# Designing a nanobody against a Brevundimonas DUF6916 protein

The target is a DUF6916 domain-containing protein from an unclassified Brevundimonas.

Target sequence: MSVESPPMLLQAYHFTPFAGRQWLVDTQPKAITIQLDEVENLRGGMPGGRDPFVLIFSTPWDTLLVEGHYLMRPGQDAEAVSIHLIPTQTAPGPRRKYHAVFN

Starting nanobody, numbered sequentially like the target: EVQLVESGGGLVQAGGFLRLSCELRGSTDDGGYMAWFRQAPGKEREFVAGMLFKPTYAEFVKGRFTISRDNAKSTVYLQMSSLKPEDTAIYFCARSVDGAVKKKAESLDYWGRGTQVTVSS

Predicted complex (target, then binder):
Amino acid sequence: MSVESPPMLLQAYHFTPFAGRQWLVDTQPKAITIQLDEVENLRGGMPGGRDPFVLIFSTPWDTLLVEGHYLMRPGQDAEAVSIHLIPTQTAPGPRRKYHAVFN
Amino acid sequence: EVQLVESGGGLVQAGGFLRLSCELRGSTDDGGYMAWFRQAPGKEREFVAGMLFKPTYAEFVKGRFTISRDNAKSTVYLQMSSLKPEDTAIYFCARSVDGAVKKKAESLDYWGRGTQVTVSS
Repeated sequence: MSVESPPMLLQAYHFTPFAGRQWLVDTQPKAITIQLDEVENLRGGMPGGRDPFVLIFSTPWDTLLVEGHYLMRPGQDAEAVSIHLIPTQTAPGPRRKYHAVFN
Repeated sequence: EVQLVESGGGLVQAGGFLRLSCELRGSTDDGGYMAWFRQAPGKEREFVAGMLFKPTYAEFVKGRFTISRDNAKSTVYLQMSSLKPEDTAIYFCARSVDGAVKKKAESLDYWGRGTQVTVSS
């Protein structure tokens, strides 16, 4: 663990520039592509605290990520960030959906 | 049009401190990579600090400068302390829209006009 600075709280604005873009997920044996569909702000933000938000990702139907923590990057050379993805689709559809919740 | 407006430069004695500000204007999106570069007379612009998800610093400034961001004001800061005469330079704010961490000046999309920092002996 680096000791240069404390971990920074991620905010919705860190992700909004990359909404509608493809991200890379560092999976084995080969990285996969996932799309950031939306950055959704949630109600109930606390004064002085982080405003809660959800990232909504999707993959083609034939690609399935199980719930887990993944290193993800908004481009080949971009800094990676660890994101907890939770599958949310319960029935077949055009794409599989995943949420990452930041509260 | 996207504009970056630096402020906070000036004359300061060695060992002193300054806080530089860079306001992002004309963008509806406050995110993305933001960085500080500097250019001393007769030298090329060199990376000082940058921030996408976390701060990154050039080796020469580690421990003395801190980059931070105030999203409500669309502003990024460079807090400079323990200033040395060799920190004398024009300091430029820069932005990239493609999300990659950029330490080379030719890789940045938008530039401010710079703010002069002069550190006297």

All structures and effects described here are computer predictions rather than measurements, and real binding may differ.

## CDR3 and CDR2 beside the target's Asp77–Glu79 loop

What does V101T, in CDR3, do to the starting design?

Result: Predicted affinity rises, and this mutant becomes the template. Val101 only grazes the target's Asp77 and Glu79, and Thr101 is similarly peripheral, adding a light touch on Ala78. The clearer change is next door, where the binder's Lys102 forms a salt bridge with target Asp77 as Ala100 loosens its contact there. A polar side chain of similar size may help CDR3 settle against this acidic loop.

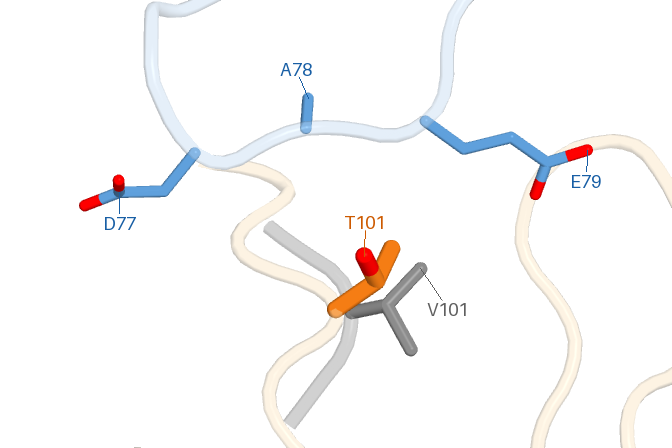
V101T beside the target's Asp77, Ala78 and Glu79, with the old side chain gray, the new one orange and target residues blue. Here and below, any dashes link polar atoms that lie close in one sampled model; a bond that most other predictions lack is treated as absent in the text.

How does the CDR2 mutation K54R fare?

Result: Computed binding is essentially unchanged, so the template keeps lysine. Both side chains rest against the target's Glu79, and both residues hydrogen-bond to it through their backbone. Arginine adds a salt bridge to Glu79, but pairing charges also costs them some hydration, which may cancel the benefit.

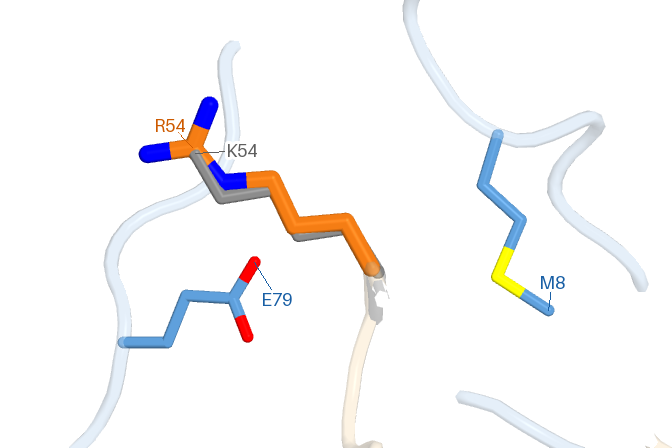
K54R with the target's Met8 and Glu79.

## CDR1 and CDR2 around the target's short helix

What happens with G32L in CDR1?

Result: Predicted affinity falls, and the mutation is dropped. Leucine presses against the target's Pro17 and Phe18, which glycine only brushes, but the binder's Lys102 loses its contact and salt bridge with target Asp77. Although leucine suits such nonpolar partners chemically, its bulk may shift the binder enough to disturb CDR3.

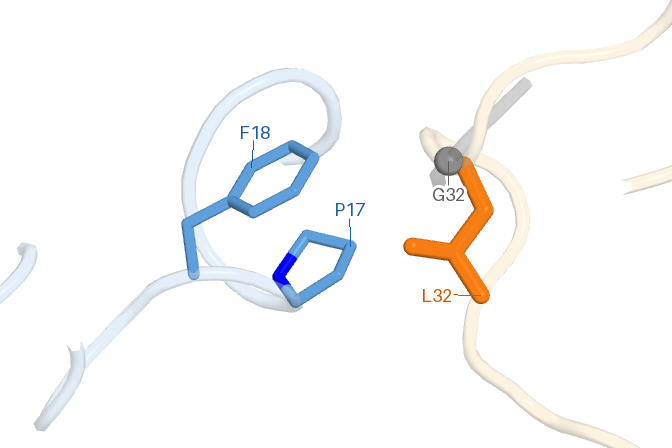
G32L beside the target's Pro17 and Phe18.

What is the effect of F53H in CDR2?

Result: Computed binding goes down sharply, and Phe53 stays. In the template its ring sits among the target's Leu10, His14, Phe15, Trp23, Pro74, Glu79 and Val81, a largely hydrophobic pocket. With histidine, the binder cannot be placed reliably. The smaller, more polar ring is probably a poor match for those surroundings.

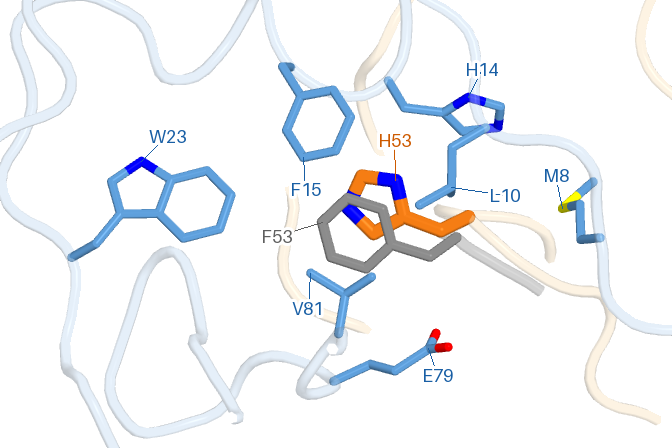
F53H laid onto the earlier design's pose, with target residues including Leu10, Phe15, Trp23 and Val81.

Where does D29N, in CDR1, leave the design?

Result: Predicted affinity holds about level, and the template is unchanged. Asp29 hydrogen-bonds to the target's Thr16 and lies against both Thr16 and Pro17, whereas neutral Asn29 keeps only the Pro17 contact. Neither the charge nor that hydrogen bond seems to contribute much.

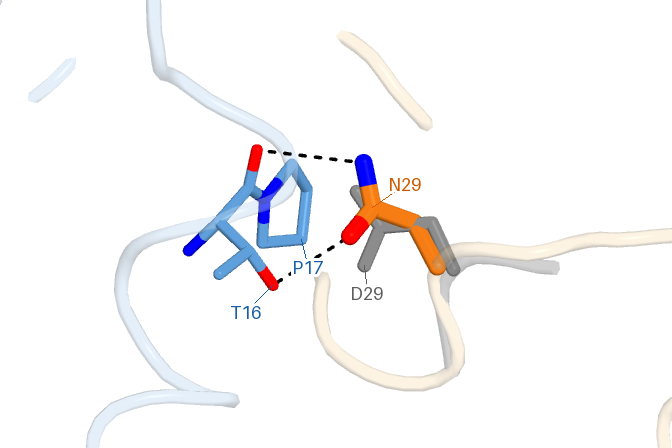
D29N next to the target's Thr16 and Pro17.

## CDR3, CDR2 and the target's acidic residues

What does A100S do in CDR3?

Result: Computed binding goes up, making this mutant the template. Alanine skims the target's Asp77, and serine skims Asp77 and Ala78. Elsewhere, the binder's Leu52 takes up close contact with target Glu79, while Lys54 keeps only its backbone hydrogen bond there. A small hydroxyl group may suit this polar edge, though the contacts do not clearly explain the gain.

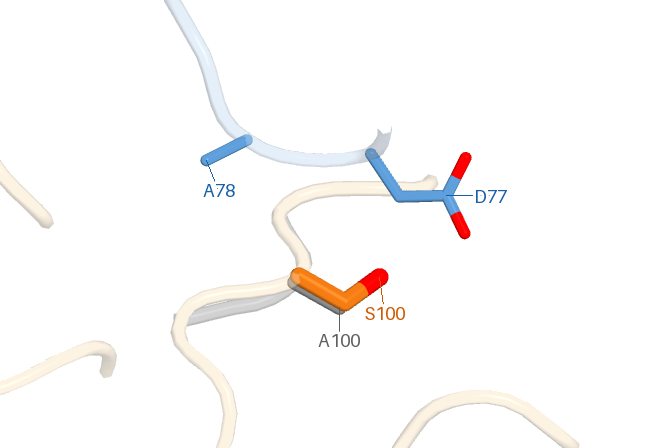
A100S near the target's Asp77 and Ala78.

What comes of K54R + P55I + K102N, spanning CDR2 and CDR3?

Result: Predicted affinity hardly moves, and none of the three is kept. Pro55 has no lasting contact, but Ile55 pairs its backbone with the target's Ser5 and leans on Met8. Arg54 lies against target Pro7 and Glu79, and the binder's Phe53, Tyr57 and Glu59 gain backbone hydrogen bonds to target Met8, Val3 and Met1, respectively. Meanwhile, Asn102 gives up lysine's salt bridge to target Asp77. Gains along the target's N-terminus may be offset by that loss.

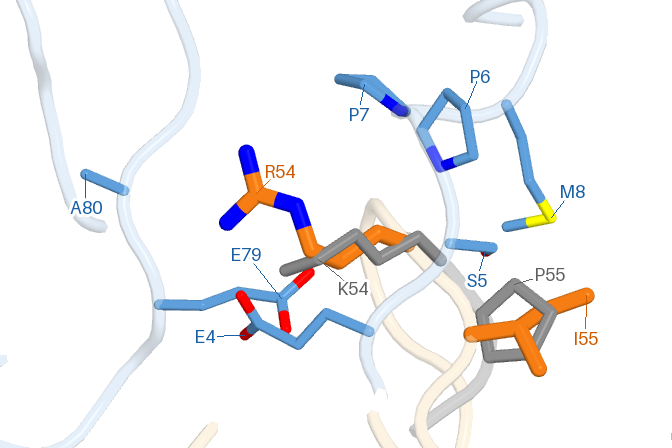
K54R and P55I with the target's Glu4 to Met8, Glu79 and Ala80.

How does K54R behave alone, now that the template carries Ser100?

Result: Computed binding stays about the same, so Lys54 remains. In place of lysine's backbone hydrogen bond to the target's Glu79, arginine makes salt bridges with Glu4 and Glu79. The binder's Phe53 also loses its backbone bond to Glu79. The extra charge pairs appear to be an even trade.

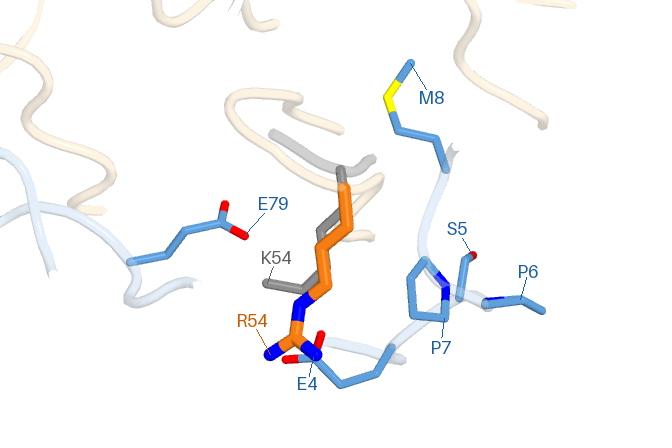
K54R with the target's Glu4 to Met8 and Glu79.

## The hydrophobic pocket and the target's N-terminal segment

What follows from G32L + F53W + D98Y, one mutation in each CDR?

Result: Predicted affinity falls, and the template stands. Trp53 occupies much the same target pocket as phenylalanine, gaining Phe18 but losing Leu10. Leu32 again presses on target Pro17 and Phe18, while Tyr98 only brushes Arg21, where Asp98 brushes Phe18 too. The binder's Asp29 lets go of target Thr16, and Leu52 of Glu79. Since G32L is unfavorable on its own, the drop cannot be pinned on tryptophan or tyrosine.

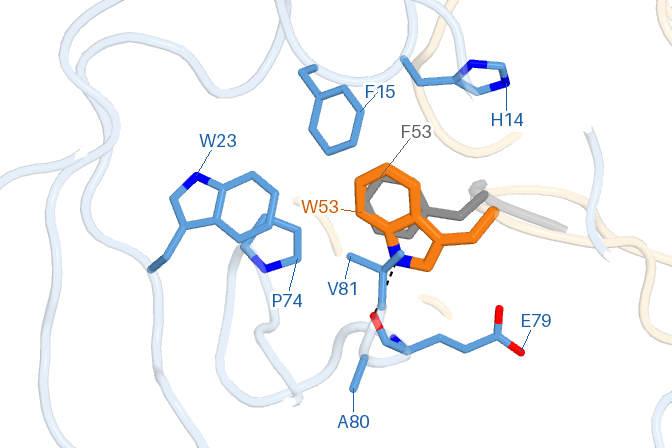
F53W among target residues including His14, Phe15, Trp23, Pro74 and Val81.

How does the CDR2 combination K54R + P55I + E59L fare?

Result: Predicted affinity rises, and all three mutations enter the template. Arg54 lies against the target's Glu4, Pro7 and Glu79 and hydrogen-bonds to the Ser5 backbone. Ile55 pairs with target Ser5 and contacts Met8, while Leu59 pairs with and rests on Met1. Neither Pro55 nor Glu59 holds a steady contact in the previous template. The binder's Phe53 and Tyr57 add backbone bonds to target Met8 and Val3, and Lys103 meets Ser2.

This pattern resembles two strands pairing. Replacing proline frees a backbone NH, which plausibly helps, and leucine is a natural partner for methionine. Compared with the earlier mutant carrying K54R and P55I, this one both retains Lys102 and adds Leu59, so no single mutation can take the credit.

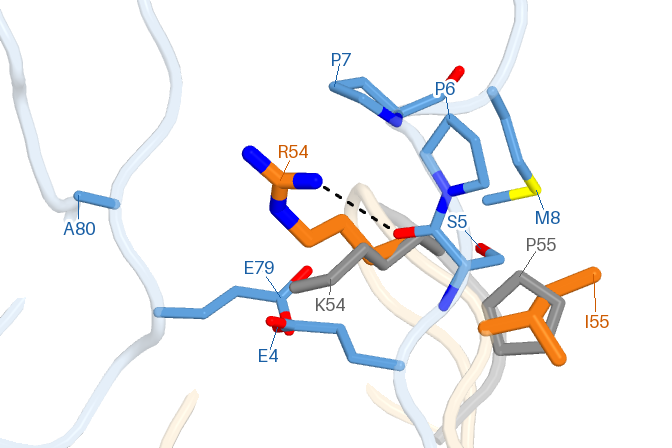
K54R and P55I alongside the target's Glu4 to Met8, Glu79 and Ala80.

What does G31L do in CDR1?

Result: Computed binding goes down, so glycine is retained. Gly31 lightly touches the target's Tyr13 and Pro17, whereas leucine finds no stable partner. The loop's contacts shift: the binder's Asp30 engages target Thr16 and Pro17, and Asp29 leaves Pro17. The loop may need glycine's small size or backbone freedom.

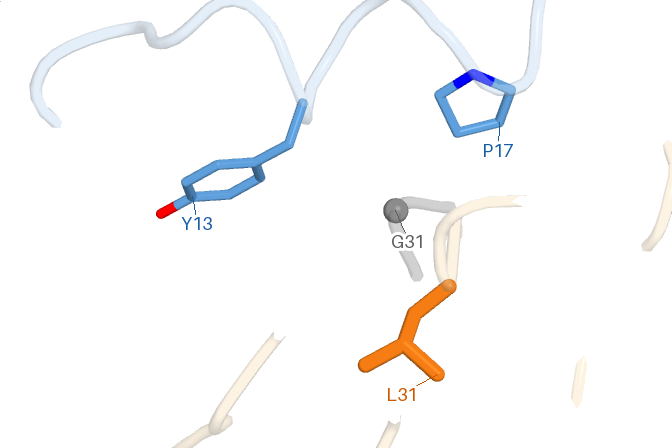
G31L near the target's Tyr13 and Pro17.

What happens when CDR2 carries F53I?

Result: Predicted affinity falls steeply, and the mutant is set aside. Phe53 fills the target's pocket and now makes backbone hydrogen bonds to both Met8 and Glu79, but with isoleucine no dependable binding arrangement emerges. Together with the histidine mutant, this suggests that the pocket needs a large, flat, nonpolar ring, since neither hydrophobicity nor a ring alone suffices.

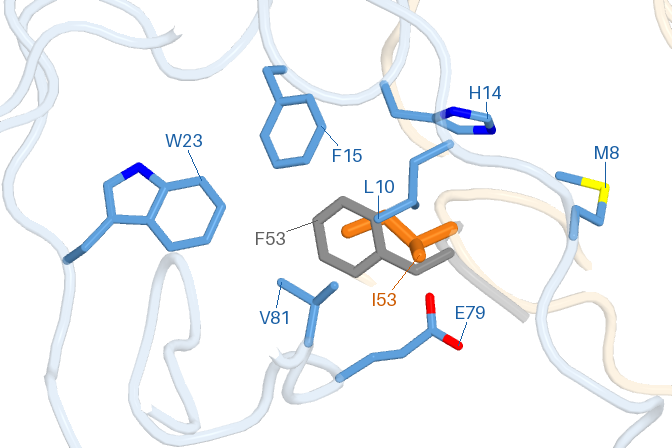
F53I laid onto the earlier design's pose, with target residues including Leu10, Phe15, Trp23 and Val81.

How does the design respond to T56S in CDR2?

Result: There is no appreciable change in computed binding, and Thr56 stays. Threonine makes glancing contacts with the target's Ser2, Val3, Glu4 and Glu79, and serine keeps those with Val3 and Glu4. The missing methyl group seems to matter little.

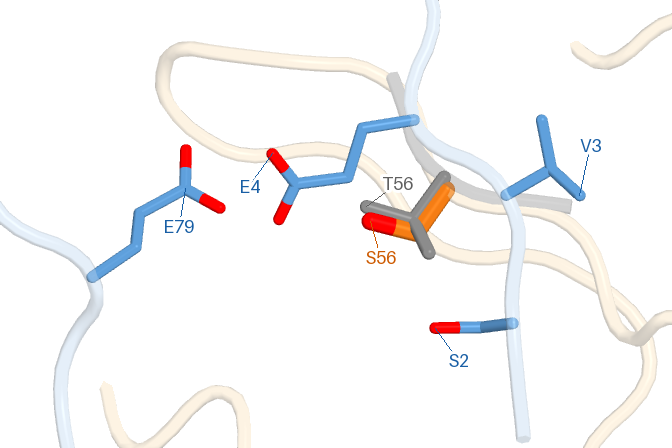
T56S with the target's Ser2, Val3, Glu4 and Glu79.

## The CDRs along the target's N-terminus and loops

What is the outcome of R54K + K102R + K103N, in CDR2 and CDR3?

Result: Computed binding goes down by a large margin, and the template is kept. Lys54 still contacts the target's Glu79 and forms a salt bridge with Glu4, but lacks arginine's links to Ser5 and Pro7. Arg102 preserves the salt bridge to target Asp77, while Asn103 only grazes Ser2, which Lys103 contacts closely. The binder's Phe53, Ile55 and Thr101 each lose a hydrogen bond, to target Met8, Ser5 and Asp77, respectively. Arg54 may support the strand pairing once Ile55 is present, but this mutant cannot separate the three effects.

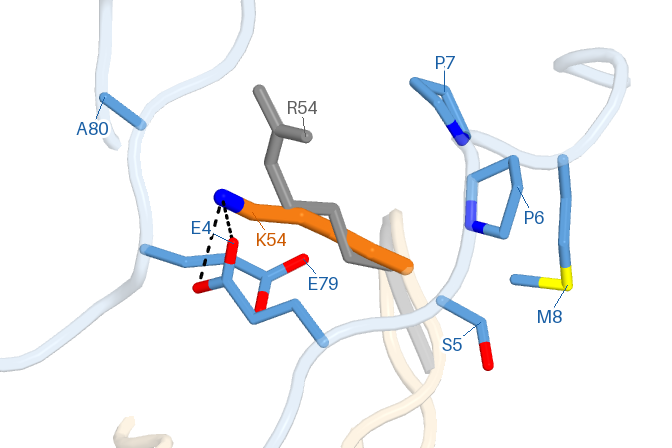
R54K with the target's Glu4 to Met8, Glu79 and Ala80.

What does G31R + Y57N + L59Y do across CDR1 and CDR2?

Result: Predicted affinity falls a long way, and none of these mutations is adopted. In the template, Tyr57 and Leu59 pair their backbones with the target's Val3 and Met1, and Gly31 sits lightly by Tyr13 and Pro17. The mutant's position on the target is too uncertain to read new contacts. Arginine could disturb CDR1, as leucine seems to, and asparagine, which forms strands less readily than tyrosine, could weaken the pairing. The cause remains unresolved.

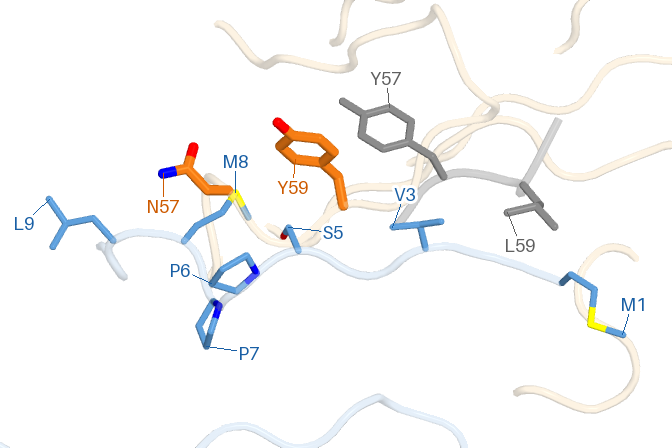
L59Y and Y57N laid onto the earlier design's pose, with target residues including Met1, Val3 and Ser5.

What is the effect of S100K in CDR3?

Result: Computed binding goes down, so serine stays. Lysine lies against the target's Asp77, which serine only skims, yet forms no salt bridge. The binder's Thr101 loses its hydrogen bonds to the Asp77 backbone, and Phe53 loses contact with target Trp23. A long side chain here probably pushes its neighbors out of place, despite the complementary charge.

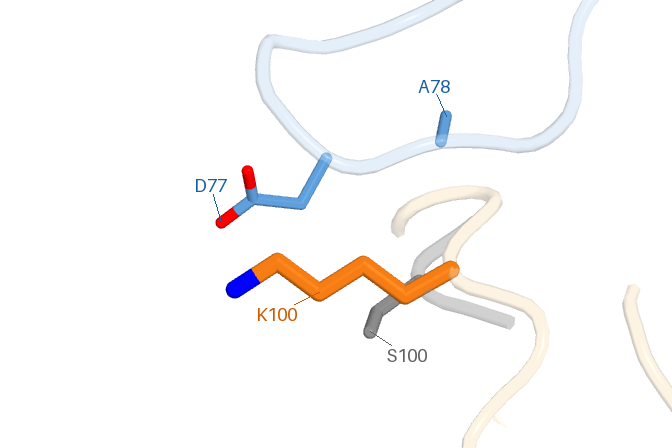
S100K beside the target's Asp77 and Ala78.

## What this target wants from a binder

The best design carries K54R + P55I + E59L + A100S + V101T. Its predicted affinity is far above that of the start, and its interface is modelled with confidence.

Final sequence: EVQLVESGGGLVQAGGFLRLSCELRGSTDDGGYMAWFRQAPGKEREFVAGMLFRITYALFVKGRFTISRDNAKSTVYLQMSSLKPEDTAIYFCARSVDGSTKKKAESLDYWGRGTQVTVSS

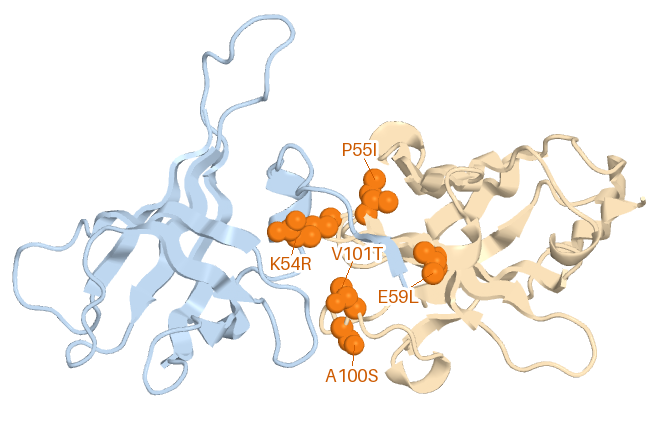
The whole final complex, with the target pale blue, the binder pale orange and side chains that differ from the start as orange spheres.

The predictions favor Phe53 as the anchor in the target's pocket around Leu10, Phe15, Trp23 and Val81. Around it, they favor a CDR2 that pairs backbone to backbone with the target's N-terminal segment, with Arg54, nonpolar Ile55 and Leu59 as a set, and Tyr57 retained. In CDR3, they favor small polar residues at 100 and 101 and a positive side chain at 102 facing target Asp77. The binder's framework residues Arg69 and Asn71 rest on target Tyr13, and Val97 hydrogen-bonds to Arg21, but these positions are untested.

Binder positions 29 and 56 tolerate conservative swaps. The predictions argue against histidine or isoleucine at 53, bulky replacements for Gly31 and Gly32, and lysine at 100. An added contact or salt bridge is not enough by itself to raise predicted affinity, especially when it costs hydrogen bonds or charge pairs elsewhere.